The target is toluene tolerance protein from a Gammaproteobacteria bacterium, and the sequence used here may be only one domain of it. The name is shared with a family that includes MlaC, a periplasmic carrier of phospholipids.

Target sequence: MKSKFIFFILFLLPFVNQAAFGDEPKATNPQMLIQTTTDEMLRQLGNNKEAIAEDSSIVMNIVEKLLIPHFAANTISRKVLGKHAKTITDEQKKKFSAAFRFYMVRFYSNAFSAYDDETIEYRSAPEYIGKKKVTIKTKLIQSGSKPVAIDYRMQRSGDSWKIIDLKIEGISMVISNRTQFGNKISQDGIDTVIAKLEYKNKKAQSHE

The binder is a minibinder of 79 residues, built from three helices.

Starting binder sequence: DDDDEKNFLKLLEETKSFLKKLKKSNDIDYYVQEVLAEKIVNDLEKAKSESSSEEAKKKRKDLYLKYSRLLKILIKMYY

Co-folded model of the target and the binder:
Amino acid sequence: MKSKFIFFILFLLPFVNQAAFGDEPKATNPQMLIQTTTDEMLRQLGNNKEAIAEDSSIVMNIVEKLLIPHFAANTISRKVLGKHAKTITDEQKKKFSAAFRFYMVRFYSNAFSAYDDETIEYRSAPEYIGKKKVTIKTKLIQSGSKPVAIDYRMQRSGDSWKIIDLKIEGISMVISNRTQFGNKISQDGIDTVIAKLEYKNKKAQSHE
Amino acid sequence: DDDDEKNFLKLLEETKSFLKKLKKSNDIDYYVQEVLAEKIVNDLEKAKSESSSEEAKKKRKDLYLKYSRLLKILIKMYY
Repeated sequence: MKSKFIFFILFLLPFVNQAAFGDEPKATNPQMLIQTTTDEMLRQLGNNKEAIAEDSSIVMNIVEKLLIPHFAANTISRKVLGKHAKTITDEQKKKFSAAFRFYMVRFYSNAFSAYDDETIEYRSAPEYIGKKKVTIKTKLIQSGSKPVAIDYRMQRSGDSWKIIDLKIEGISMVISNRTQFGNKISQDGIDTVIAKLEYKNKKAQSHE
Repeated sequence: DDDDEKNFLKLLEETKSFLKKLKKSNDIDYYVQEVLAEKIVNDLEKAKSESSSEEAKKKRKDLYLKYSRLLKILIKMYY
């Protein structure tokens, strides 16, 4: 029951012609961006299943290369810092942003590693022309289960779009991280939180 | 039916147990799972307190069918 992943193989054929799309006009459809990104992620994971079993760092490489560039990582890290962004130095903000970016690599790698036989349904085709922000509504479907809502909040970025938030059953990932990291920063200070993130990131890269 | 209600209550207890483990770990890697597990607990507790009507029982079954899979994903990510 993987037919919905397969019907987008035609979009991969344009990747063979990426040079021809190097300066394409950018009224890019934000739903198609999410759909093609997710489909390619799942295809790469499926095609590398045995290699991943021997070296789990392959999942992080796929996520970092294919998924994370579509996130507005600097915007998200500033939102996660919340009120603390106004009281820390520019150097501390840069270090937090870099550490949080790789935290996102690790988080989504774990999420995609937990993926099994679910399909993704794209329920909305929102009007996006002339908009600065749109929400792409999707549902995670598994036989014998009720759908799980996964919504992407997108922001216009030049002629394309970046993900600025992801909601699972109405729970914002940005707000969730802001609450938890914000509390930890208040308790332990920004430098300690940065160091803990960097330690976790380095550990994941060493142990794969 | 009675099996659906038993499955609902089992899911609630499993999610509460997992949430307790996440909170005890106090690990930055599980911040999002903690928030999601807490939402699941809150939604199930609210539905548990509702009546024994067929509408309420159907709502509880729908929540079980949705959150059972979500909880399994969150637990798998904990590894």

Both the structures and the effects on binding described here are computed; none has been measured.

The site on the target combines helices, strand edges and loops. In the starting model, a loop of the binder (D27, I28 and D29) lies near the target's basic residues R106, K196 and K200, with I28 also against the target's F181 and L197. Helix 2 of the binder places Y31, V32, V35, L36 and K39 over the target's F107, I168, E169, I171, M173, S176, Q180 and F181. Helix 3 brings charged residues to the target's loops, where binder D62 pairs with K146, K66 with E169 and R69 with E118, while M77 at its far end rests on F107, N110 and A111. Each variant below is compared with the best design so far, called the reference, which at the outset is the starting design.

Introducing D29->Q is predicted to lower binding to the target, so the reference is unchanged. In the reference, the loop residue D29 forms salt bridges with the target's R106 and K200. Q29 still lies near both, and near Y103 and N110, but only in glancing contact, and the neighbouring I28 loses its contact with K200. The likely reason is charge: glutamine is polar but neutral, and cannot replace an acid between two basic residues.

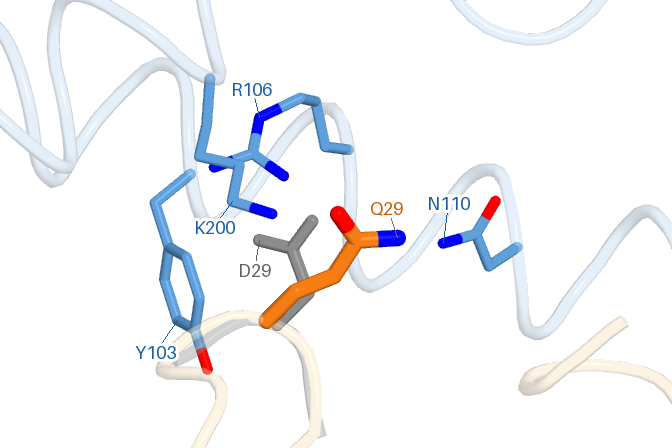
Close-up of D29->Q with the target's Y103, R106, N110 and K200; the old side chain is gray, the new one orange and the target's residues blue. Here and below, any dashes link polar atoms that lie close in one sampled model; the text follows the consensus of the predictions, so the two can differ.

D29->Y in the binder is expected to leave affinity for the target about where it was, and the reference stands. The salt bridges to R106 and K200 disappear here too, but Y29 covers much more of the target, touching Y103, R106, L197, K200, N201 and A204. Its side chain hydrogen-bonds to N201 and to the backbone of K200 and N201, and its own backbone bonds to R106. The broad contact of a large aromatic residue may roughly repay the lost charge pairing.

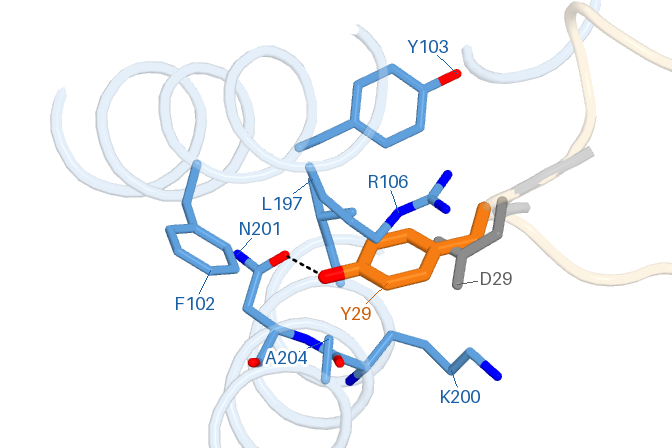
Close-up of D29->Y with the target's F102, Y103, R106, L197, K200, N201 and A204.

One would expect the Y31->F variant, compared with the reference, to bind the target about as tightly, and it is not carried forward. Y31, on helix 2, lies against the target's Q180 and F181, and F31 does the same. The change removes only a hydroxyl, which has no listed hydrogen bond to the target, so the aromatic ring probably supplies most of what this position offers. Elsewhere, binder R69 gains a contact with E118.

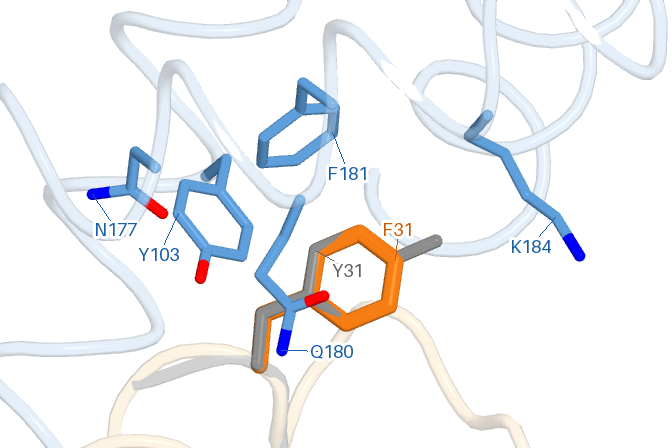
Close-up of Y31->F with the target's Y103, N177, Q180, F181 and K184.

The K39->H variant is predicted to show binding on par with the reference, which is kept. K39 sits further along helix 2, touching the target's E169 and I171. H39 keeps I171 and gives up E169. Since the computed effect is negligible, the lysine's contact with that acid, which is not listed as a salt bridge, probably contributes little.

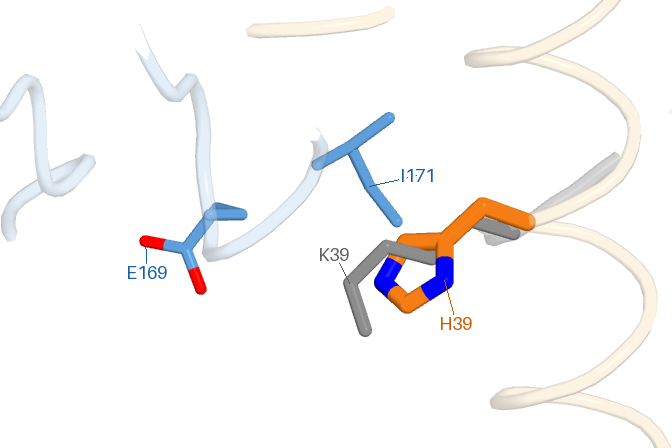
Close-up of K39->H with the target's E169 and I171.

Introducing V35->I and K39->I together is predicted to lower binding to the target by a large margin, and the reference stays. On helix 2, I35 keeps the valine's contact with S176 and adds Q180, while I39 keeps I171 and loses E169. Around them, binder N26 and Y31 gain contacts with K184, and R69 gains one with V148, but I28 loses K196, L36 loses I168 and D62 loses part of its contact with K146. The two changes are not separated, and these modest exchanges do not account for so large a drop.

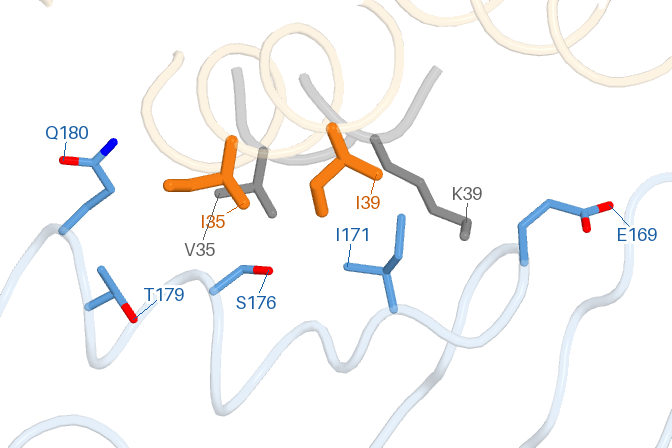
Close-up of V35->I and K39->I with the target's E169, I171, S176, T179 and Q180.

V32->I and Q33->I, made together in the binder, are expected to raise affinity for the target, and this variant becomes the reference. V32 faces the target's F107 and M173 from helix 2; I32 keeps both and also reaches S176 and N177. Q33 only grazes F107, and I33 has no steady contact with the target. The slightly larger nonpolar side chain at 32 plausibly fills the site better, but the pair is tested only as a pair, so the share of each change remains open.

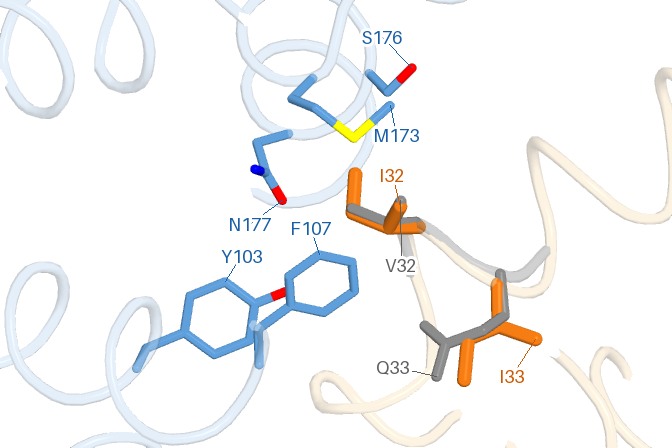
Close-up of V32->I and Q33->I with the target's Y103, F107, M173, S176 and N177.

One would expect the D29->Y variant, now built on the new reference, to bind the target more weakly than that reference, so it is set aside. The salt bridges to R106 and K200 are lost as before, but this time Y29 touches only Y103 and R106, without the hydrogen bonds modelled earlier. Binder I28 also loses K196, L197 and K200. New contacts from N26 to K184, Y31 to S176 and R69 to the backbone of A114 do not seem to compensate. An aromatic residue here may substitute for the acid only when it finds a wide surface to cover.

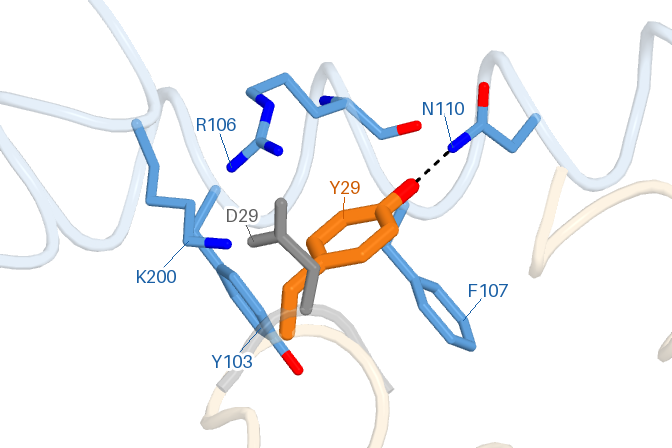
Close-up of D29->Y in the newer reference, with the target's Y103, R106, F107, N110 and K200.

The Y67->P variant is predicted to show binding on par with the reference, which is retained. Y67, on helix 3, has only a marginal contact with E169. P67 instead shares a backbone hydrogen bond with the target's K146, and R69 gains contacts with A114, K146 and V148. Against this, D62 loses its salt bridge with K146, and L65 loses its contact with the same residue. Proline generally fits poorly inside a helix, so some local rearrangement is unsurprising; the gains and losses may simply cancel.

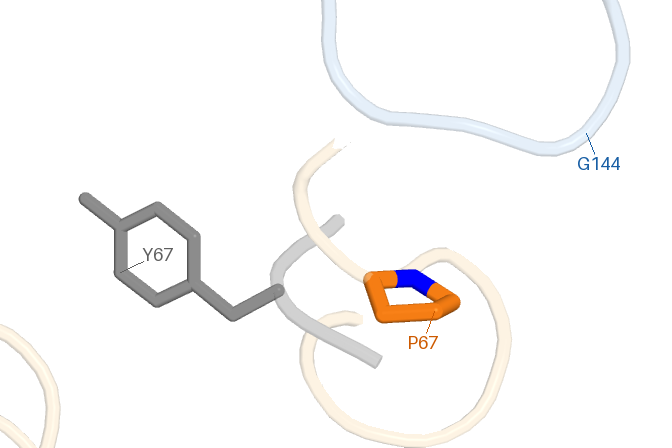
Close-up of Y67->P with the target's G144, the old binder laid onto the new pose.

Introducing L70->I is predicted to leave binding to the target essentially intact, and the reference does not change. L70, on helix 3, makes slight contact with I168, whereas I70 rests on V148. Leucine and isoleucine are equally large and similarly nonpolar, which fits the small effect.

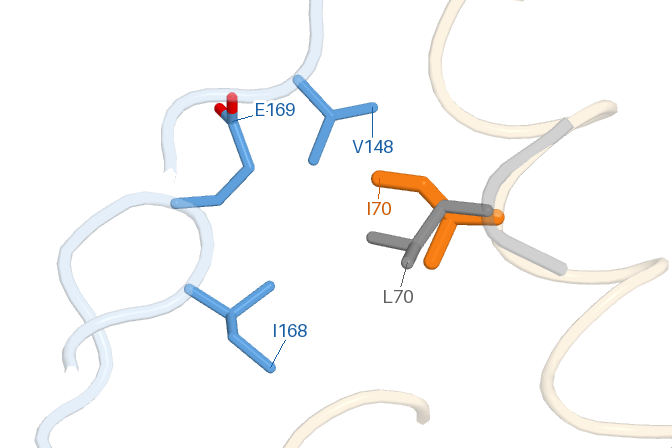
Close-up of L70->I with the target's V148, I168 and E169.

K76->V in the binder is expected to leave affinity for the target nearly unchanged, and the reference is kept. K76, near the end of helix 3, lies against the target's A114. V76 does as well, and binder I73 now joins it there. The lysine's charge has no listed partner in this reference, so little is probably lost with it.

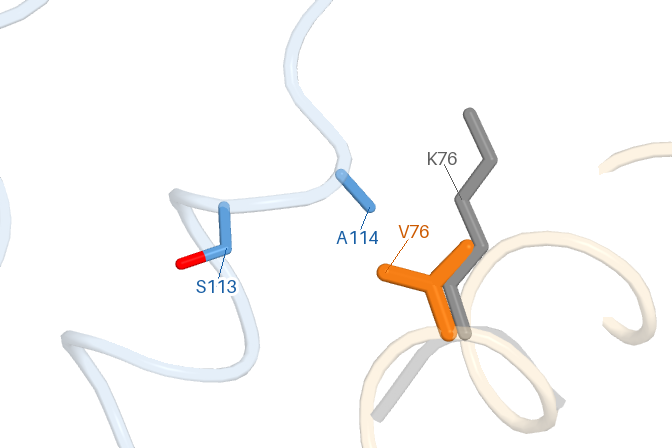
Close-up of K76->V with the target's S113 and A114.

One would expect the I28->M variant, compared with the reference, to bind the target more tightly, and it becomes the new reference. In the loop before helix 2, I28 touches K196, L197 and K200. M28 keeps all three, adds F181 and K184, and its backbone hydrogen-bonds to Q180. Nearby, Y31 gains S176, while V35 exchanges S176 for I171. The longer, flexible, nonpolar side chain probably suits a surface made of hydrophobic residues and the carbon chains of lysines.

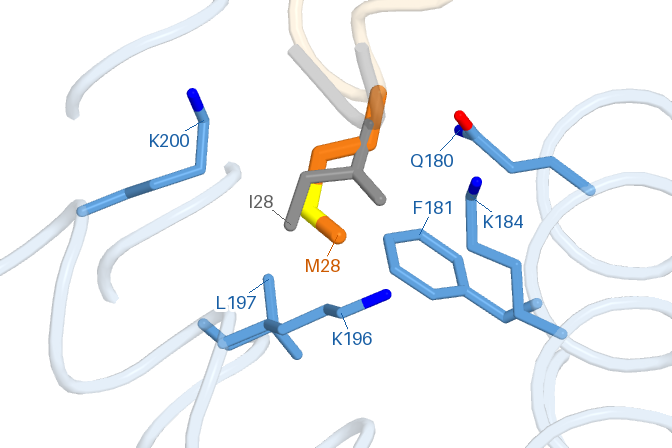
Close-up of I28->M with the target's Q180, F181, K184, K196, L197 and K200.

The variant carrying I32->M and K76->V is predicted to show weaker binding than the reference, which stays in place. M32 keeps F107 and M173 and adds S176, and V76 stays on A114. The loop shifts its contacts, however: the backbone of M28 bonds to Y103 instead of Q180, and its contact with K184 is gone. K76->V alone is neutral in an earlier reference, which draws suspicion to I32->M without proving it, and the contacts at position 32 itself do not show why.

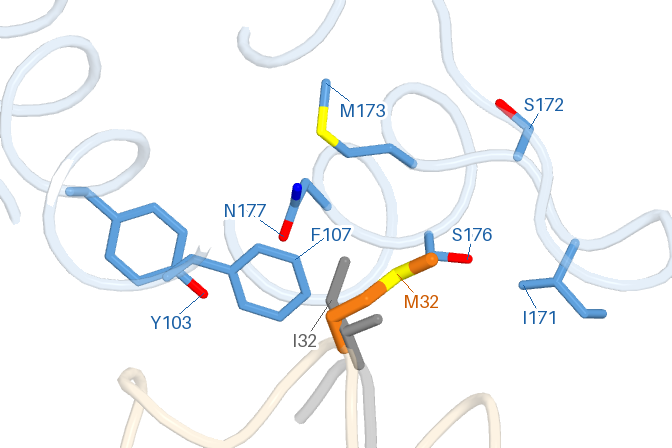
Close-up of I32->M with the target's Y103, F107, I171, S172, M173, S176 and N177.

Introducing L36->A is predicted to lower binding to the target, and the reference is unchanged. L36, on helix 2, covers the target's I168 and I171. A36 retains only a faint contact with I171. Alanine is probably too small to cover this nonpolar patch.

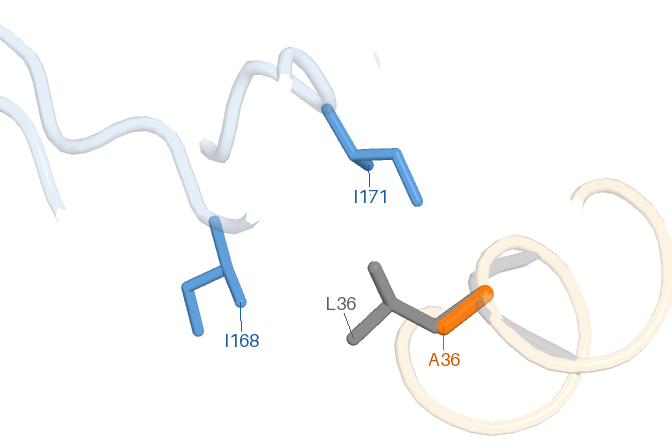
Close-up of L36->A with the target's I168 and I171.

R69->F in the binder is expected to raise affinity for the target, and this variant becomes the reference. From helix 3, R69 forms a salt bridge with E118 and a hydrogen bond to Q142. F69 gives up both, yet still touches those residues and adds L140, I141, S145 and V148; binder K66 also gains P147. The likely reason is that an aromatic side chain covers the nonpolar residues here, and that this outweighs one charge pair.

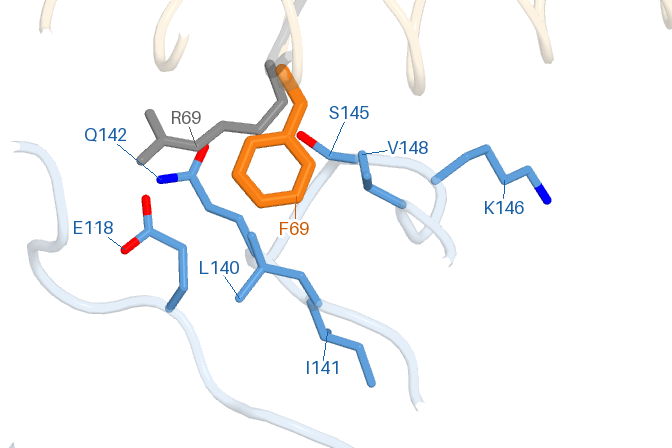
Close-up of R69->F with the target's E118, L140, I141, Q142, S145, K146 and V148.

One would expect the variant with L36->Y and K66->H, compared with the reference, to bind the target far more weakly, so it is not adopted. Y36 still covers I168 and I171, adds M173, and hydrogen-bonds through its side chain to the backbone of I168 and I171. H66 replaces the lysine's salt bridge with E169 by a hydrogen bond, and also bonds to the backbone of P147. Y31 loses S176, K39 loses E169 and L65 loses S145. Losing the salt bridge may contribute, but the changes are not separated, and the contacts do not explain so large a fall.

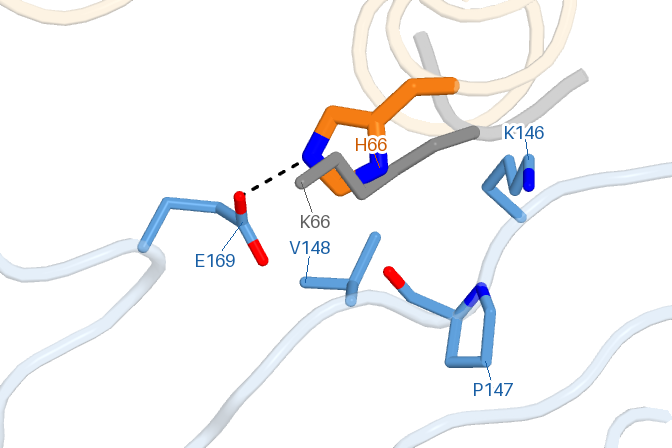
Close-up of K66->H with the target's K146, P147, V148 and E169.

The K6->R variant is predicted to show binding on par with the reference, which is kept. Neither K6, on helix 1, nor R6 has a steady contact with the target. The change also preserves the positive charge, so a negligible effect is unsurprising.

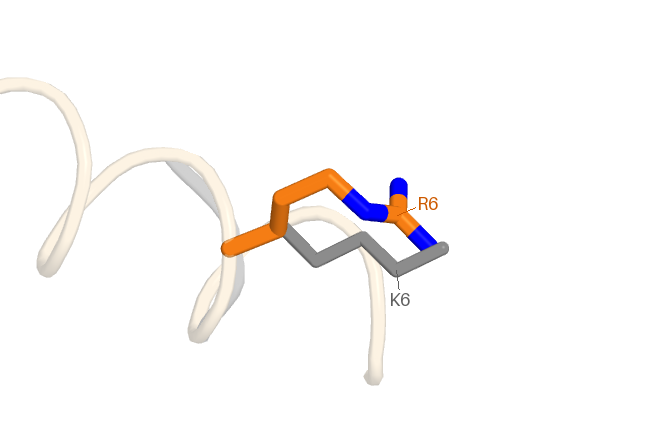
Close-up of K6->R, with no target residue near enough to be drawn.

The best design overall is therefore the reference that carries I28->M, V32->I, Q33->I and R69->F. It is predicted to bind far better than the starting design, and its modelled interface is confident.

Final binder sequence: DDDDEKNFLKLLEETKSFLKKLKKSNDMDYYIIEVLAEKIVNDLEKAKSESSSEEAKKKRKDLYLKYSFLLKILIKMYY

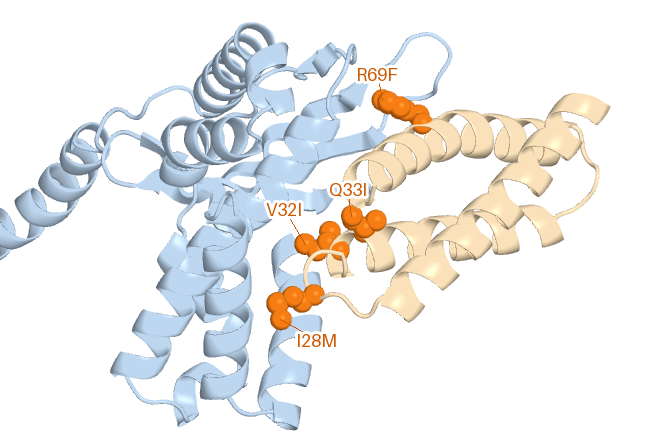
The whole final complex, with the target in pale blue, the binder in pale orange and the side chains that differ from the start shown as orange spheres.

Taken together, the predictions favor a binder that keeps its charges where the target offers a clear partner and covers the rest of the site with well-sized nonpolar side chains. In the loop, position 29 wants an acid facing R106 and K200: a neutral amide is predicted to be worse, and tyrosine holds its own in one reference but not in another. Position 28 favors a long, flexible, nonpolar side chain such as methionine, which can lie along F181, L197 and the neighbouring lysines.

On helix 2, position 31 needs an aromatic ring, with or without its hydroxyl. Position 32 seems to suit isoleucine against F107 and M173, though both the predicted gain from isoleucine and the predicted loss with methionine come from paired changes. Position 36 needs real nonpolar bulk over I168 and I171: alanine is too small, and tyrosine appears only in a pair that fares badly. Position 39 tolerates histidine, but isoleucine at 35 and 39 together is best avoided.

On helix 3, position 69 favors phenylalanine over the nonpolar residues around L140, I141 and V148. Keeping the lysine at 66 opposite E169 looks prudent, although its replacement is never tested alone. Positions 70 and 76 accept the single changes tried, and position 6, away from the target, offers little to gain. The main things to avoid are removing the acid at 29 without a broad replacement contact, shrinking the side chain at 36, and assuming that an added contact or hydrogen bond must improve binding.